Biochemist: An aspartate sits in a loop of our target, just past a leucine and an alanine. The protein is a Microcystis co-chaperone DjlA N-terminal domain-containing protein, possibly just one domain of it.

Target sequence: MNKFQAVFEILYILSLADGDVDKSEVEVILQVMNQNLDCIYFDPSDVIESINNLTGEGLMEELGTAVHGFKDTSTATERTTLMNCAVTLVLADGYITDVEKQLLHLIANTLNINLNRLLDKYA

Starting minibinder: MTRKERKKEFIELIRELLKAFEDPKAYEKLKKKLLKKFSNFSPEIQELIIEFYDKVYNSEEPLVGAGKFASILVKYQDDPEKLKEVLEKYR

The two are predicted to dock like this:
Amino acid sequence: MNKFQAVFEILYILSLADGDVDKSEVEVILQVMNQNLDCIYFDPSDVIESINNLTGEGLMEELGTAVHGFKDTSTATERTTLMNCAVTLVLADGYITDVEKQLLHLIANTLNINLNRLLDKYA
Amino acid sequence: MTRKERKKEFIELIRELLKAFEDPKAYEKLKKKLLKKFSNFSPEIQELIIEFYDKVYNSEEPLVGAGKFASILVKYQDDPEKLKEVLEKYR
Repeated sequence: MNKFQAVFEILYILSLADGDVDKSEVEVILQVMNQNLDCIYFDPSDVIESINNLTGEGLMEELGTAVHGFKDTSTATERTTLMNCAVTLVLADGYITDVEKQLLHLIANTLNINLNRLLDKYA
Repeated sequence: MTRKERKKEFIELIRELLKAFEDPKAYEKLKKKLLKKFSNFSPEIQELIIEFYDKVYNSEEPLVGAGKFASILVKYQDDPEKLKEVLEKYR
């Protein structure tokens, strides 16, 4: 799995935890990737179709695959940057749901990032 | 306002902030939009909003600041006294 597909899958699956992800949120995910992770172009349409056909167990397996794929192709700085993108996108009205927090912990643990320390930047 | 509506508003504000980071015209356009949106609030609260907006733009981690700013505005946009209280923490 290439790095940009992995990043998009991580952010999209995390966003699905709060309900359906519409076109405008996809555009924001892509813009965040472009500005913060140097993703110039990525057409997500086939990836979205594939992810939307997955069940809860399949989603968790795909998330794990994407996070490991990203770990294998990224620097420590890029891993921290991804976590900042992920937390920012799920903030909404200032409260991260229990499900979103569980997913963030899974991602952070795999990437060797202290989630609690990172969340302190948003306090 | 429903949770779905707050999320949509939050995502749109993030989109506008991301544009503002790369384009001075987009930065000024969003600033005018914020002043118009909160024009019924006191000048003191409007000043606090713009001060925080400018701090996000100038911060070392603008994306983190964008999340904080957008979440605070979406959460407290209908409660001017609470919005004032929260924004004063970031002066």

Structural biologist: That is the target's Asp93, which pairs with the binder's Arg6. The binder's first and fourth helices supply most of the contacts. All structures and binding effects here are computed predictions, not experimental measurements.

Biochemist: The first round puts phenylalanine in place of the binder's Ser71. What happens?

Structural biologist: Predicted affinity decreases sharply. Serine rests against the target's Leu91, whereas the variant has no reliable docking position. The ring probably lacks room, so we keep the starting design.

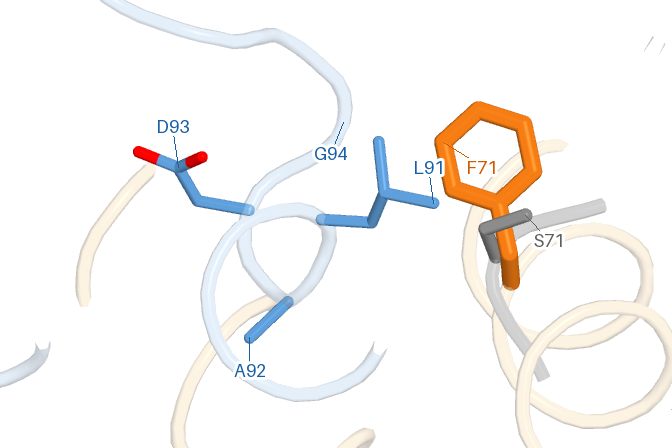
Phenylalanine in place of Ser71 near target Leu91 and Asp93, with the old side chain gray, the new orange and target residues blue. In every panel, a dashed line is a polar contact in that particular model; the text counts only contacts that most of the models share.

Biochemist: What about methionine in place of Glu22?

Structural biologist: That is expected to hurt. Both residues lie against the target's Gln35, so the contacts don't explain it, though glutamate may better suit that polar amide.

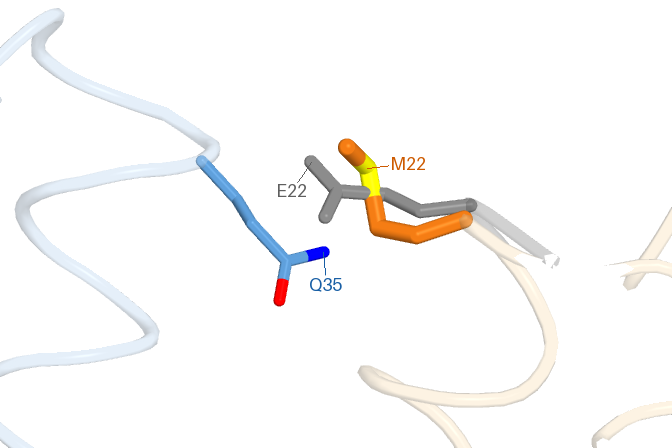
Methionine in place of Glu22, beside target Gln35.

Biochemist: And tyrosine in place of both Phe10 and Arg15, isoleucine in place of Leu63, and leucine in place of Ala70?

Structural biologist: A predicted gain, making this the current lead. Tyr10 keeps the contacts with target Leu91 and Ala92, and its hydroxyl allows a hydrogen bond to the target's Thr88 backbone. Tyr15 and Ile63 retain their predecessors' partners, while Leu70 makes no lasting target contact. No single substitution can take the credit.

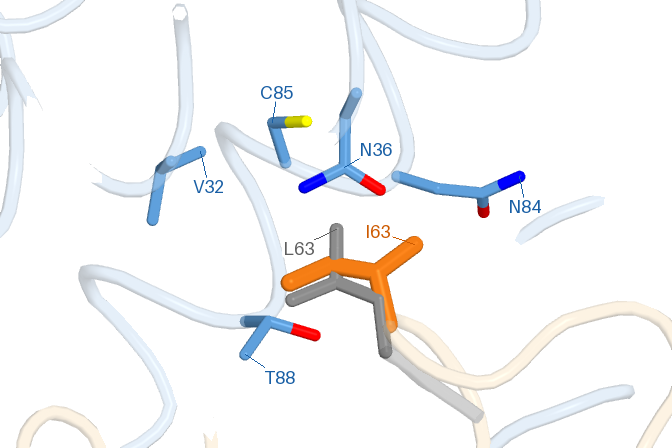
Isoleucine in place of Leu63, near target Val32, Cys85 and Thr88.

Biochemist: Next come histidine in place of Arg3, methionine in place of Leu18, glutamate in place of Lys19, and tyrosine in place of Phe21.

Structural biologist: The predicted loss is large. Arg3 forms salt bridges with target Asp18 and Glu100 and hydrogen-bonds to the target's Tyr95 backbone. Shorter, mostly neutral histidine keeps only Asp18 among those partners. Met18 also lets go of target Val32, so the blame may be shared.

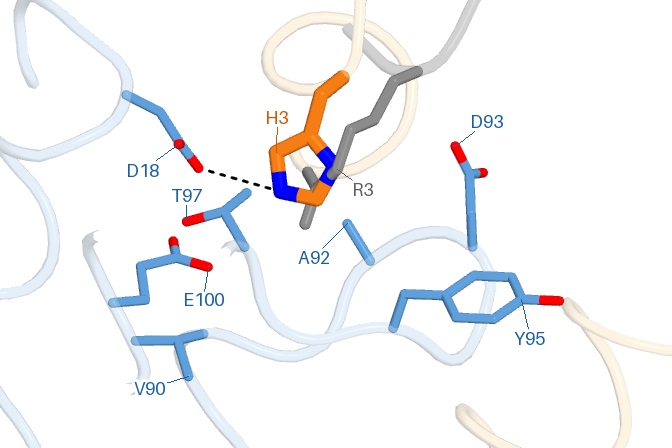
Histidine in place of Arg3, near target Asp18, Tyr95 and Glu100.

Biochemist: How does methionine in place of Ile14 fare?

Structural biologist: Predicted affinity increases, and it joins the current lead. Isoleucine touches the target's Val28, while methionine also reaches Thr88. Its longer, flexible chain probably fills the space between them better.

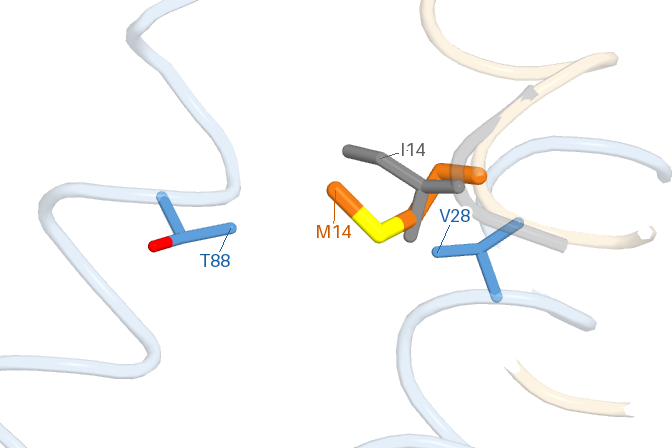
Methionine in place of Ile14, with target Val28 and Thr88.

Biochemist: Take leucine in place of Lys7, tryptophan in place of Phe21, and aspartate in place of Glu22.

Structural biologist: Together they are expected to hurt badly, and the binder's placement becomes uncertain. Leucine cannot reproduce Lys7's salt bridges to target Asp18 and Glu25. Aspartate may also be too short for Glu22's hydrogen bonds to target Gln31 and Gln35.

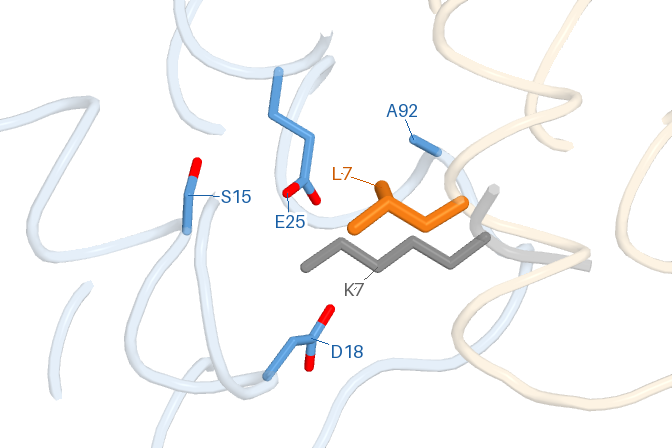
Leucine in place of Lys7, near target Asp18 and Glu25.

Biochemist: And asparagine in place of both Lys7 and Ile63, with arginine in place of both Ile11 and Glu61?

Structural biologist: Predicted affinity falls steeply, with no dependable arrangement of the complex. Lys7's charge disappears, and a polar amide replaces Ile63 against target Val32 and Cys85. Arginines arrive where Ile11 touches target Glu25 and Glu61 pairs with target Lys121. Their effects can't be separated.

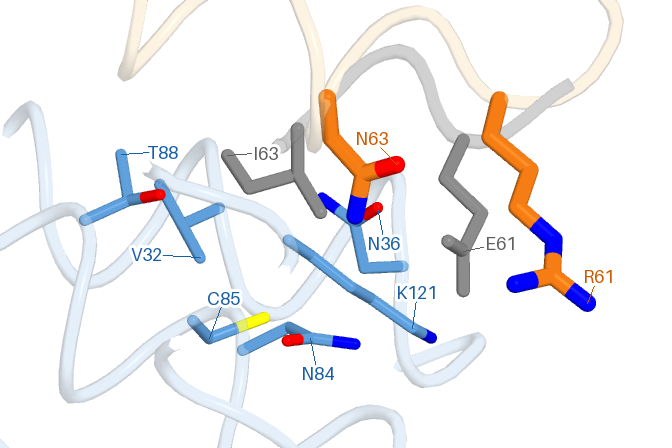
Asparagine in place of Ile63 and arginine in place of Glu61, overlaid on the earlier design's pose near target Val32, Cys85 and Lys121.

Biochemist: What follows from arginine in place of Glu22, aspartate in place of Val74, and glutamate in place of Lys75?

Structural biologist: A large predicted loss, without a trustworthy binding position. Val74 and Lys75 both lean on the target's Asp93, so acids there plausibly repel it. Arg22 may also disturb the hydrogen bonds to target Gln31 and Gln35.

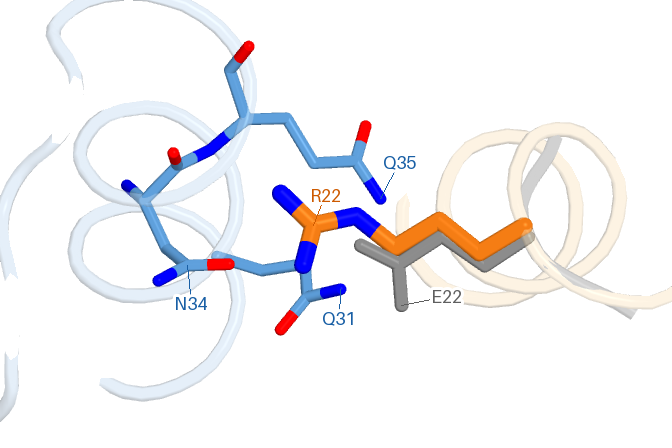
Arginine in place of Glu22, overlaid on the earlier design's pose near target Gln31 and Gln35.

Biochemist: Now lysine in place of Arg6, arginine in place of Tyr15, and glutamate in place of Lys19?

Structural biologist: This is expected to help, and all three enter the current lead. Lys6 stays against target Asp93 but loses the salt bridge. The restored Arg15 touches target Val28 as tyrosine does, and position 19 has no stable partner either way. These contacts leave the gain unexplained.

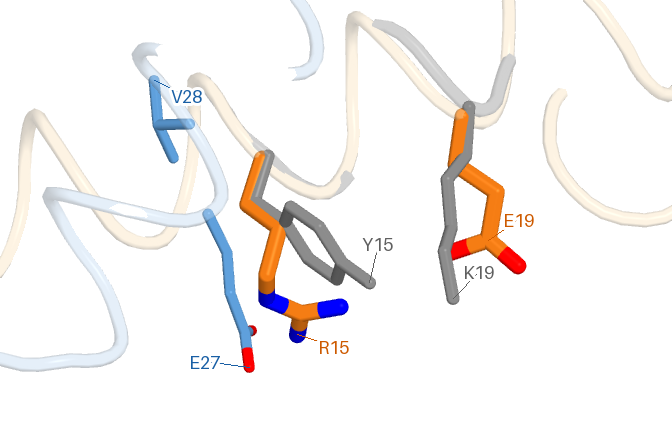
Arginine in place of Tyr15 and glutamate in place of Lys19, near target Glu27 and Val28.

Biochemist: Consider phenylalanine in place of Tyr10, tyrosine in place of Leu18, glutamate in place of Phe21, and leucine in place of Ile63.

Structural biologist: Predicted affinity decreases greatly. Phe10 loses target Leu91 and the hydrogen bond to Thr88. Tyr18 gains a hydrogen bond to target Asn36 but forfeits the backbone bond to Gln35. Leu63 loses target Val32, Asn36 and its own backbone bond to Thr88. Any of these could contribute.

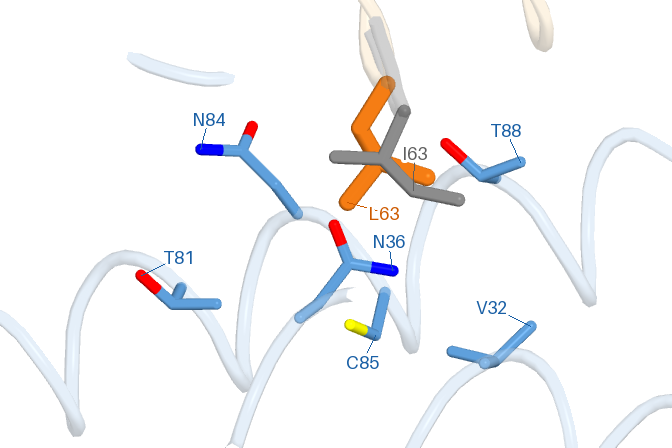
Leucine in place of Ile63, near target Val32, Asn36 and Thr88.

Biochemist: What does valine in place of Gly67 do?

Structural biologist: It brings a large predicted loss. Glycine only grazes target Thr88 and Leu91, while valine presses on both and on Tyr122. Meanwhile, the binder's Ile11 and Met14 lose target Val28, suggesting that the added bulk wedges the surfaces apart.

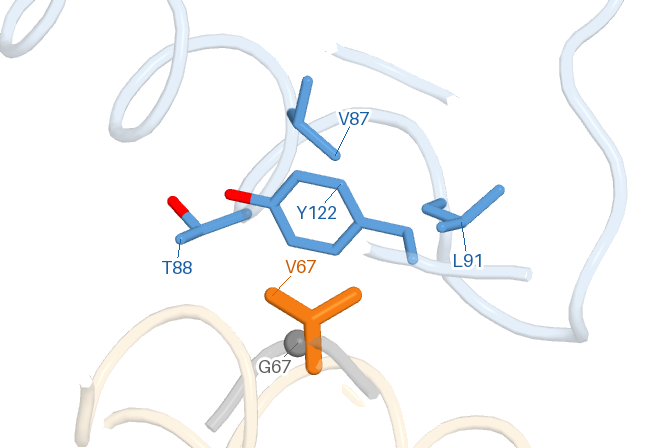
Valine in place of Gly67, near target Thr88, Leu91 and Tyr122.

Biochemist: And lysine in place of Glu61?

Structural biologist: Predicted affinity is essentially unchanged, so the current lead stands. The salt bridge to target Lys121 disappears, which suggests this loop contact contributes little.

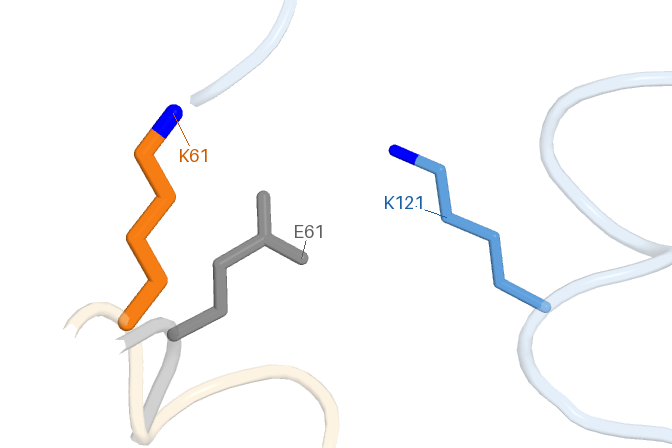
Lysine in place of Glu61, with target Lys121.

Biochemist: How about isoleucine in place of Lys6, glutamate in place of Leu18, arginine in place of Lys68, and glutamine in place of Lys75?

Structural biologist: The set is expected to hurt considerably, leaving the docking unresolved. Two lysines beside target Asp93 vanish, and an acid replaces Leu18 against the target's nonpolar Val32. Arginine might also upset Lys68's contacts with target Lys121 and Tyr122.

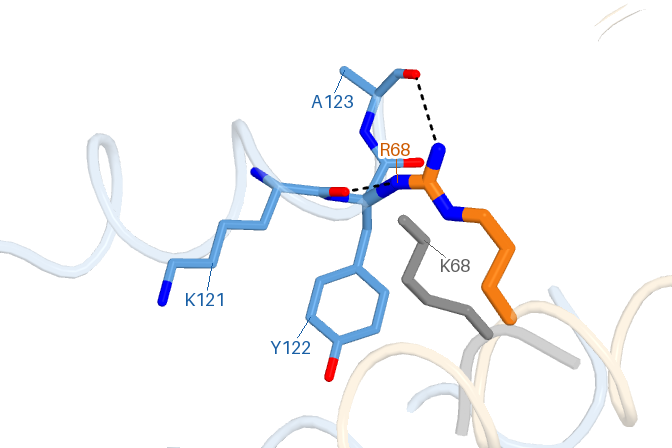
Arginine in place of Lys68, near target Lys121 and Tyr122.

Biochemist: Then tyrosine in place of Arg3, glutamine in place of Lys4, alanine in place of Tyr10, and phenylalanine in place of Glu22?

Structural biologist: A heavy predicted loss, with no convincing placement. This removes Arg3's charge, Tyr10's ring and Glu22's hydrogen-bonding group at once. Lys4 only brushes target Asp18, so it seems a less likely cause.

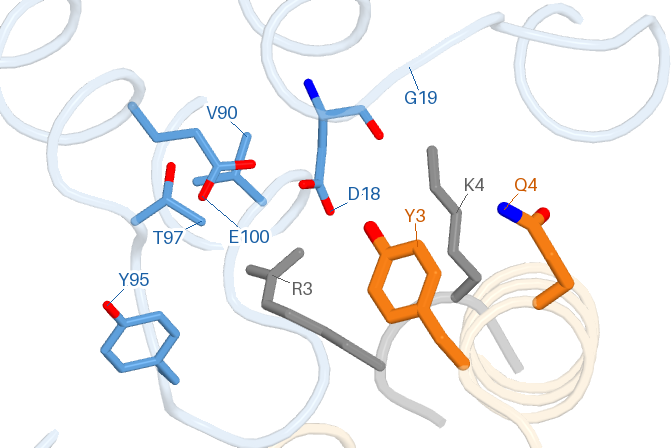
Tyrosine in place of Arg3 and glutamine in place of Lys4, overlaid on the earlier design's pose near target Asp18 and Glu100.

Biochemist: What about arginine in place of Lys7?

Structural biologist: Little changes in predicted affinity, and lysine stays. Arginine keeps the salt bridge to target Glu25, forms one with Asp18, and trades a hydrogen bond to the Ser15 backbone for one to the Leu89 backbone. Either positive side chain seems to suit this acidic patch.

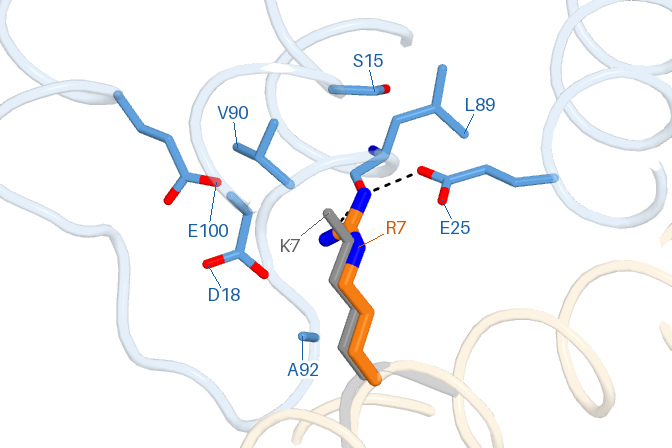
Arginine in place of Lys7, near target Asp18, Glu25 and Leu89.

Biochemist: And isoleucine in place of Lys75?

Structural biologist: Predicted affinity decreases. Isoleucine touches target Gly94 instead of Asp93, and the binder's Val74 loses Asp93 too. A long, positive side chain probably suits that acidic loop better.

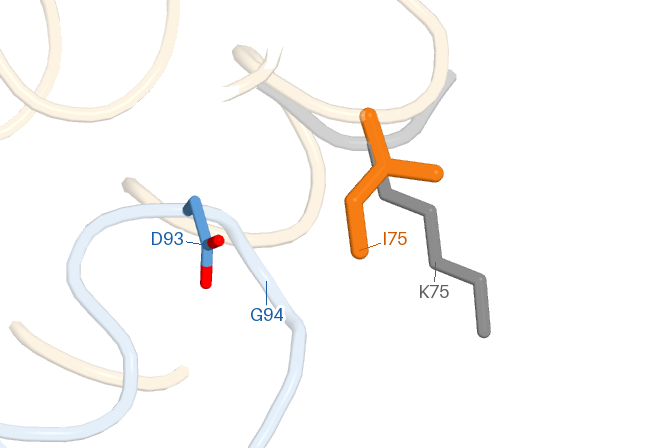
Isoleucine in place of Lys75, near target Asp93 and Gly94.

Biochemist: Which design comes out best overall?

Structural biologist: The current lead, with a confidently modelled interface and a large predicted gain over the start. It carries Lys6, Tyr10, Met14, Glu19, Ile63 and Leu70.

Final sequence: MTRKEKKKEYIELMRELLEAFEDPKAYEKLKKKLLKKFSNFSPEIQELIIEFYDKVYNSEEPIVGAGKFLSILVKYQDDPEKLKEVLEKYR

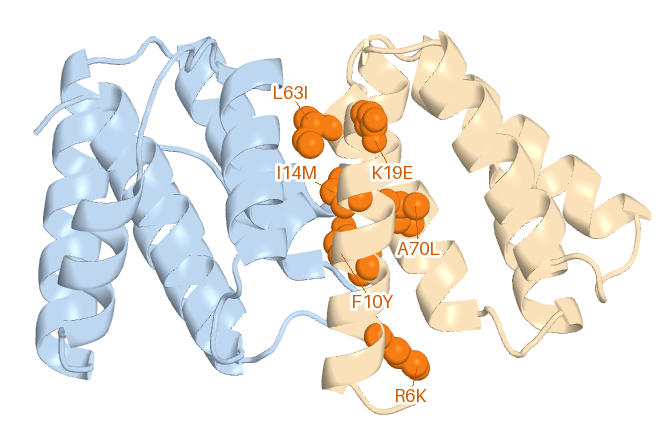
The final complex, target pale blue and binder pale orange, with side chains that differ from the start as orange spheres.

Biochemist: So what does this target want from a binder?

Structural biologist: The predictions favor positive side chains at binder positions 3 and 7, facing target Asp18, Glu25 and Glu100, and lysine at 75 beside Asp93. They favor a largely nonpolar center of Tyr10, Met14, Leu18 and Ile63 over target Val28, Val32, Thr88 and Leu91, with Glu22 meeting the target's glutamines. Support for positions 3, 10, 18 and 63 comes from combined substitutions, so it is less certain. Position 61 tolerates either charge. The predictions argue against bulk at 67 and 71, nonpolar replacements at 22 and 75, and probably acids facing the target's Asp93.